# Design review: a helical minibinder against a KSB1 HEAT repeat protein

Target, a HEAT repeat domain-containing protein from a candidate division KSB1 bacterium: MKKNNWRFVFAAIVLLGLFPLHGQATQRSAASVVKEPRKLSTVLRNYNNCLRAEVEGVVESAIFHTIILRLKAPQEDYSKLIAELQRLSFAAGNPRLRYQAFLGATLLANAEQFLDAGQSEHLQTFTDDRRVEFFAEIATLLENQFADL

Starting design, a 93-residue minibinder: MKKIIKKLEKLLKKVKKLKKMVKKDLDEDEMEWIVEQLDEIEKTLSKLQKAENDGDDDDKKKVKKLFKEVGRYFFYVSLKIFKKMFRRRRRRR

The predicted pose of the binder on its target:
Amino acid sequence: MKKNNWRFVFAAIVLLGLFPLHGQATQRSAASVVKEPRKLSTVLRNYNNCLRAEVEGVVESAIFHTIILRLKAPQEDYSKLIAELQRLSFAAGNPRLRYQAFLGATLLANAEQFLDAGQSEHLQTFTDDRRVEFFAEIATLLENQFADL
Amino acid sequence: MKKIIKKLEKLLKKVKKLKKMVKKDLDEDEMEWIVEQLDEIEKTLSKLQKAENDGDDDDKKKVKKLFKEVGRYFFYVSLKIFKKMFRRRRRRR
């Protein structure tokens, strides 16, 4: 039954969220991120709108800030932002934005599978003016998951 | 069982979308290997879909395990594709 050479190590990636492997609910602080106030839901909605902007700089900045927010507040509901980033990865005309959106969708969905705590803290130190380095580092970290291929 | 079928359908849609994007944006040499990989992934997902629909409980356990493996490989191929398209744009002056 084990005949195909495409059999490879599993559970490292699930863009669809097949299982709650990242343990989003397992480490919650009791009262701090239960059902957020309207303020945070407004921030998530504003980022979603920025991802639809016609100005590429606004879109790129929104991808950056969305990733930072996900790393700082992992208990929030990012499902709409993930869907929008997935749409951008196929629909954006600029290949840079498609790549950045793909990286963003990956981290929003499964950051804990790809990043340890130190790597997450390091990425959180980036500012918007260092976006090029930020996305390059994310790309490297994700590629390292497949070094055995 | 209904959950895995939906996930198979979603992944198949993504494979088809990525294949269209690759054919539009990449050079013939780069495209050929990538399209071959995406075709094999698509073929495998179709077999898993059939096995999930037609199989017994043991077959369904195998489908679940193999779906995760195919998903990981699809992500690997996807990462190479998006990076390759970005790098071509970046070298333009």

The site centred on a largely hydrophobic helical surface formed by the target's F90, Y99, F102, L142 and F146, with the charged R98 and E143 alongside. The binder laid helix 3 across it, while helix 1 met the target's F90 and R98. Helices 2 and 3 also reached the target's N-terminal segment, around W6 and F8.

All structures and outcomes here were computed, with each effect inferred by comparing predicted interfaces, and none was measured. Each variant was built on the running best and judged against it.

## 1. L11->Y and L79->M

I'd call L11->Y with L79->M a predicted loser for binding, and the starting design stayed the running best. Position 11, in helix 1, made no lasting contact as either residue. In helix 3, M79 met the same target residues as the leucine: F102, L142, E143 and F146. The binder moved, however, and its R72 left the target's V9. Flexible methionine may have fitted less snugly, but the two substitutions could not be separated.

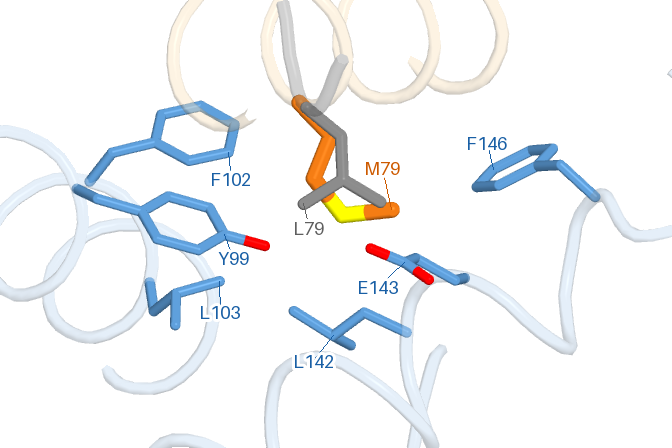
L79->M beside the target's F102, L142, E143 and F146, with the old side chain in gray, the new one in orange and target residues in blue. In every panel, a dashed line is a polar contact in that particular model; some don't hold up in repeat predictions, and the text doesn't count them.

## 2. F75->L

The F75->L variant, modelled in complex with the target, was seemingly a stronger binder and became the running best. Leucine kept this helix 3 position against the target's F102, T106, F114 and F146. The binder resettled, its R72 leaving the target's V9 and forming a salt bridge with D148. A smaller hydrophobic side chain may have let the helix sit more comfortably among those aromatic rings.

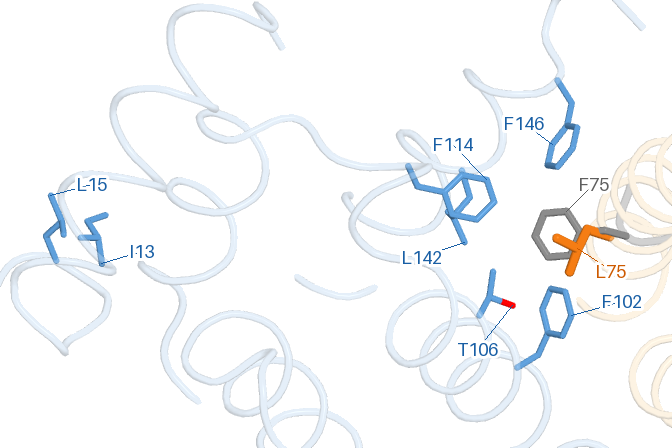
F75->L among the target's F102, T106, F114 and F146.

## 3. Y73->F

With Y73->F introduced, predicted affinity held steady, and the running best was unchanged. The helix 3 tyrosine had rested against the target's L149, whereas phenylalanine lay against F8 and V9. Neither the hydroxyl nor that particular partner appeared to matter much.

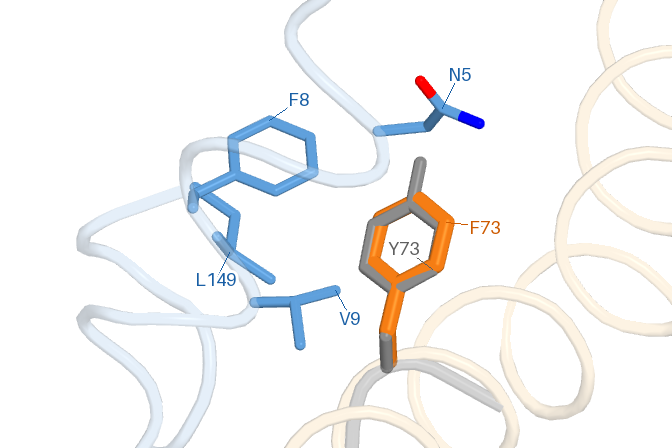
Y73->F with the target's F8, V9 and L149, the old binder overlaid on the new pose.

## 4. F82->N and F86->W

I'd call F82->N with F86->W a heavy loser for predicted binding, and it was dropped. The binder's F82 had nestled among the target's S89, R98, Y99 and F102, and its F86, a turn further along helix 3, against R96 and Y99. The variant could not be placed reliably, so its contacts were unknown. Polar asparagine may have been a poor filler for that pocket, or tryptophan too bulky next door.

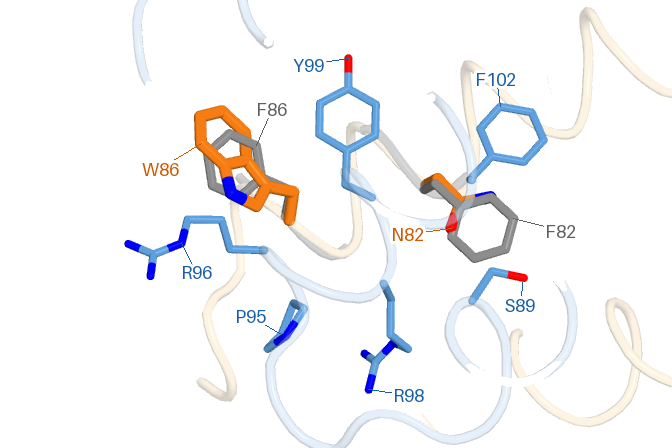
F82->N and F86->W overlaid on the earlier pose, near the target's R96, R98, Y99 and F102.

## 5. F82->I

The F82->I variant was seemingly a far weaker binder in the model and was set aside. Again no dependable binding position emerged, this time from a single substitution. Hydrophobicity alone was evidently insufficient: short, beta-branched isoleucine probably could not replace a flat ring beside the target's Y99 and F102.

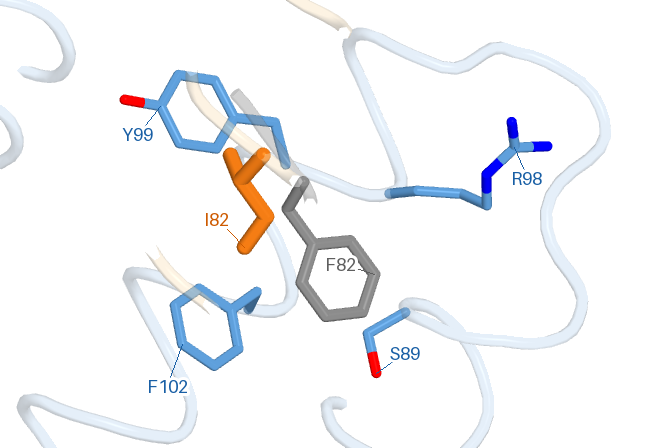
F82->I overlaid on the earlier pose, among the target's S89, R98, Y99 and F102.

## 6. R72->V

With R72->V introduced, predicted affinity fell sharply, and the running best stood. This helix 3 arginine had hydrogen-bonded to the backbone of the target's Q145, leaned on F146 and paired with D148. Valine, which has neither the reach nor the charge, ended up beside the target's A12, V14 and L15 as the binder moved. New contacts from the binder's M21 and R89 to the target's R98 and N94, respectively, did not compensate.

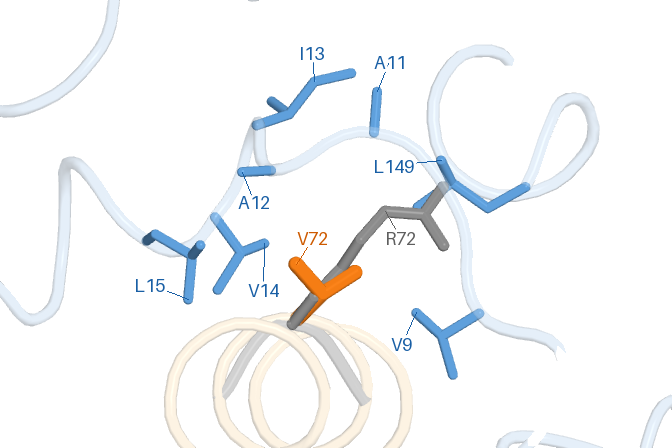
R72->V with the target's A12, V14 and L15, the old binder overlaid on the new pose.

## 7. M85->H

I'd call M85->H a major loser for predicted binding, and it was discarded. The helix 3 methionine had only grazed the target's P95 and R98. Histidine hydrogen-bonded to R98, and the binder repositioned, bringing its E69 to the target's I13 and its Y73 to W6. These added contacts did not explain the loss.

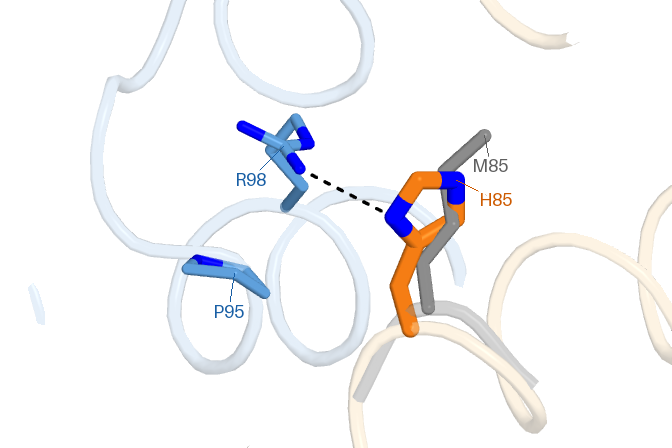
M85->H near the target's P95 and R98, the old binder overlaid on the new pose.

## 8. G71->Y

Modelled with the target, the G71->Y variant was seemingly a stronger binder, and it became the running best. Glycine had offered the target nothing, while tyrosine reached out from helix 3 to hydrogen-bond with the target's N110. The binder adjusted, and its K14 bonded to the target's Q86. The gain plausibly came from extending the interface, and perhaps from replacing a glycine, which tends to destabilize helices.

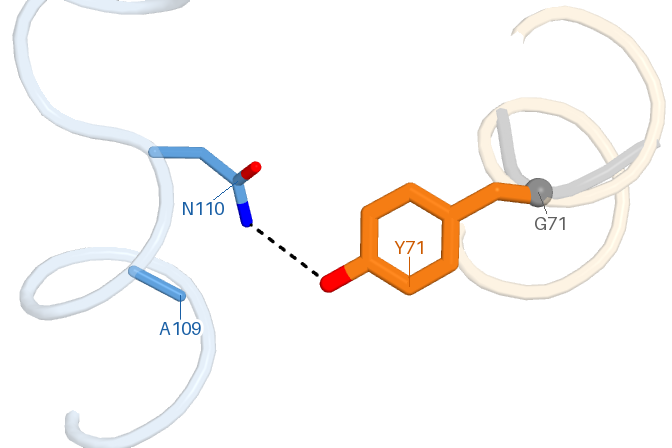
G71->Y beside the target's A109 and N110, the old binder overlaid on the new pose.

## 9. L79->I

With L79->I introduced, predicted affinity fell, so leucine stayed. Isoleucine touched the same target residues, F102, L142, E143 and F146, but the binder shifted. Its K14 lost the bond to the target's Q86, while its L75 and F86 picked up the target's F146 and P95, respectively. Taken with the methionine variant, this suggested that leucine's exact shape mattered here.

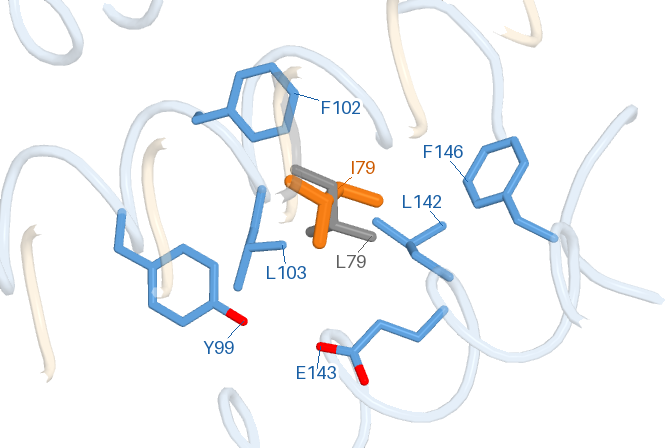
L79->I among the target's F102, L142, E143 and F146.

## 10. E40->R and R89->W

I'd call E40->R with R89->W a predicted winner for binding, and both were carried into the running best. In helix 2, E40 had formed a salt bridge with the target's R7, whereas R40 found no regular partner. Near the end of helix 3, R89 had touched the target's P95, and W89 covered both N94 and P95. The binder's F86 also reached P95, although its K14 bond lapsed and its R93 approached the like-charged target R96. An indole against proline is a favorable pairing and a plausible explanation, but neither substitution was tried alone.

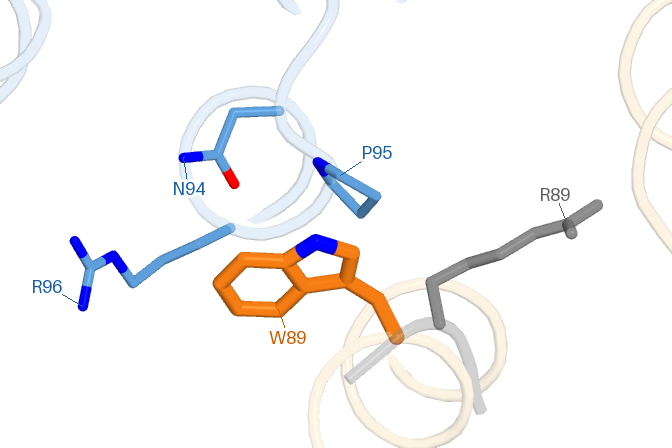
R89->W beside the target's N94, P95 and R96.

## 11. Y71->L and F82->L

The modelled variant with Y71->L and F82->L was seemingly a weaker binder and was not kept. L71 could not hydrogen-bond to the target's N110. L82 retained the target's Y99 and F102 but not S89 or R98, and the binder's L75 came away from T106 and F114. Helix 1 gained contacts with the target's Q86, F90 and R98, without making up the difference. Either substitution could have been responsible, though unlike the I82 variant, this one could still be placed on the target.

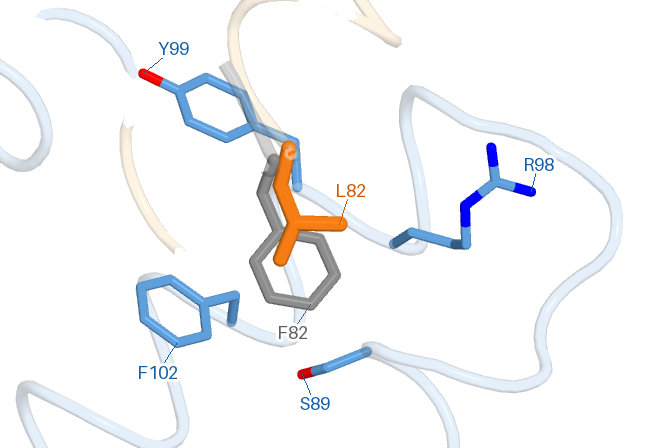
F82->L among the target's S89, R98, Y99 and F102.

## 12. Y76->G and F86->S

With Y76->G and F86->S introduced, predicted affinity fell, and both aromatic residues were retained. Y76 had covered the target's F146 and L149, which glycine scarcely reached. The binder's F86 had spanned the target's P95, R96 and Y99, and serine kept only Y99. The binder moved and lost its Y71 hydrogen bond and R72 salt bridge, although its K80 engaged the target's L149 and its K14 regained Q86. Lost ring surface at either helix 3 position could account for the decline.

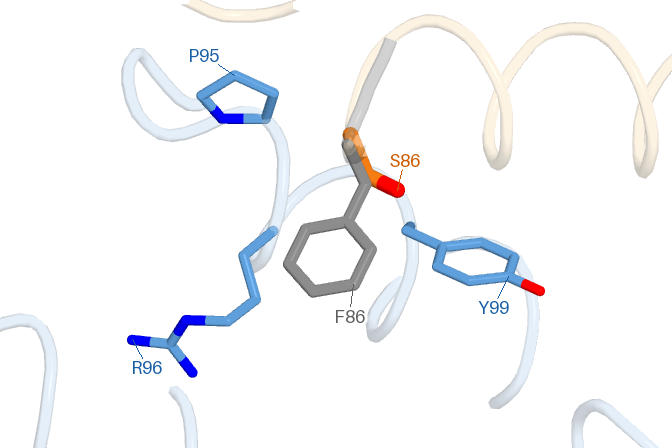
F86->S near the target's P95, R96 and Y99.

## 13. R72->E

I'd call R72->E a loser for predicted binding, so arginine stayed. Glutamate merely brushed the target's Q113 and F146, giving up the Q145 backbone bond and the D148 salt bridge. The binder's F86 also left the target's P95. Together with the valine variant, this pointed to a need for a long, positive hydrogen-bond donor facing the acidic D148.

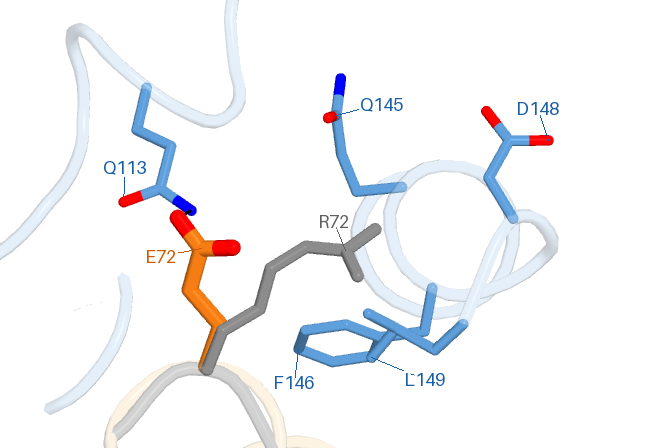
R72->E near the target's Q113, Q145, F146 and D148.

## 14. S78->A

In the modelled complex, the S78->A variant was seemingly no different as a binder, and the running best kept serine. Both small helix 3 side chains sat against the target's F102, so the hydroxyl appeared dispensable. The binder's R93 moved away from the target's R96 without evident benefit.

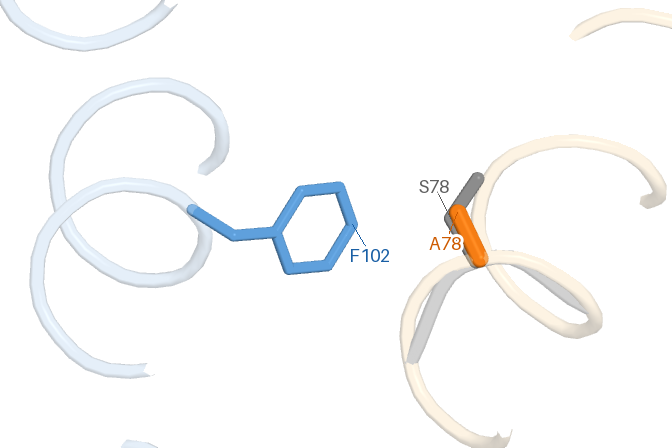
S78->A against the target's F102, the old binder overlaid on the new pose.

## 15. K17->E

With K17->E introduced, predicted affinity held steady, and the substitution was not adopted. Both residues lay against the target's F90 from helix 1, probably through their aliphatic stems, which would explain the indifference to charge. The bond between the binder's K14 and the target's Q86 returned, but it had come and gone without tracking the outcomes.

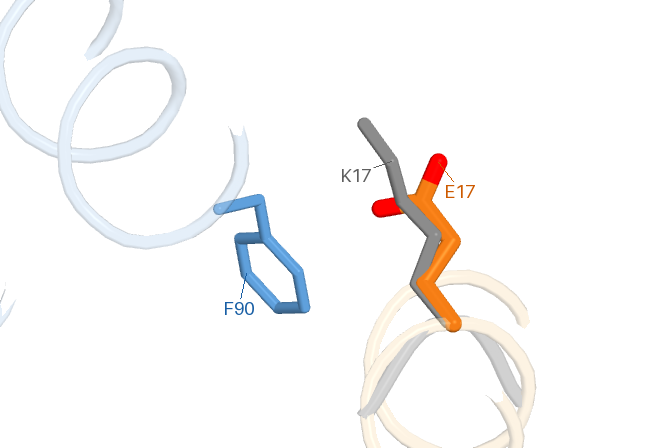
K17->E against the target's F90, the old binder overlaid on the new pose.

## 16. S78->M

I'd call S78->M a severe loser for predicted binding, and it was rejected. Methionine touched the target's F90 as well as F102, but the binder was displaced and its Y71 lost the bond to the target's N110. Since alanine had been tolerated, the likely problem was bulk, with a long side chain wedged where helix 3 ran close to the target.

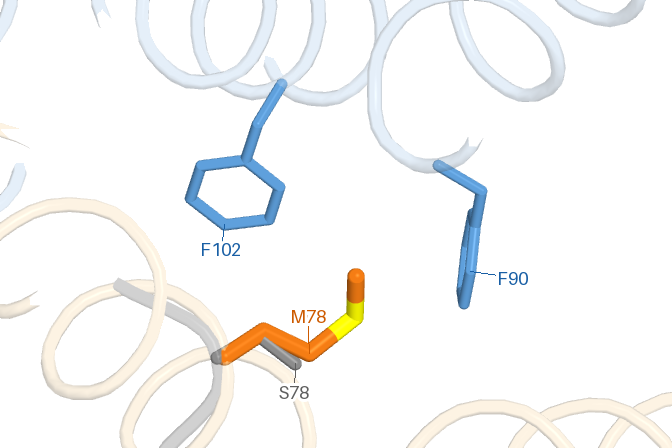
S78->M beside the target's F90 and F102.

## 17. M21->Q and Y76->I

The modelled variant with M21->Q and Y76->I was seemingly a much weaker binder, leaving the running best in place. In helix 1, M21 had lain against the target's F90, while the more polar glutamine only skimmed F90 and R98. I76 still met the target's F146 and L149, but the binder shifted and its R72 lost the salt bridge to D148. Both variants lacking Y76 broke that bridge, hinting that the ring helped position the arginine, though each carried a second substitution.

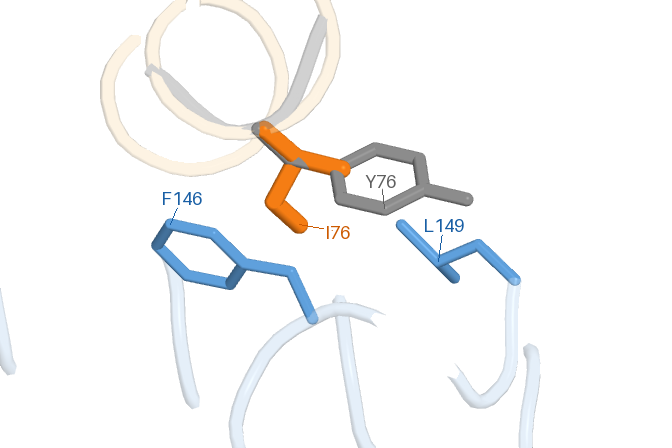
Y76->I with the target's F146 and L149, the old binder overlaid on the new pose.

## The final design

The best design overall came from variant 10 and carried E40->R, G71->Y, F75->L and R89->W. It was predicted to bind far better than the starting design, with a confidently modelled interface.

Final sequence: MKKIIKKLEKLLKKVKKLKKMVKKDLDEDEMEWIVEQLDRIEKTLSKLQKAENDGDDDDKKKVKKLFKEVYRYFLYVSLKIFKKMFRRWRRRR

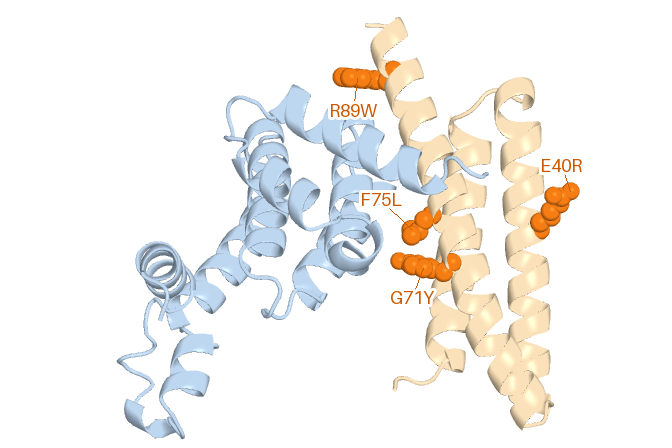
The whole final complex, with the target in pale blue, the binder in pale orange and side chains that differ from the start as orange spheres.

## What this target wants

The predictions favored a hydrophobic face on helix 3 with closely matched shapes. At its core were the binder's F82, against the target's Y99 and F102, and L79, between the target's F102, L142 and F146. Leucine was preferred to phenylalanine at binder position 75, and position 78 needed to stay small, as serine or alanine.

At one end of that face, the predictions favored arginine at binder position 72, facing the target's Q145 backbone and D148, and tyrosine at 71, reaching the target's N110. Evidence from paired substitutions, and so less certain, supported aromatic residues at binder positions 76, 86 and 89 and methionine at 21. The salt bridges from binder D25 to target R98 and binder K83 to target E143 persisted in the final design but were never varied.

The substitutions to avoid, by these predictions, were isoleucine at binder positions 79 or 82, bulk at 78, loss of the arginine at 72 and histidine at 85. Binder positions 17 and 73 tolerated the changes tried, and an added contact was never by itself a dependable sign of stronger predicted binding.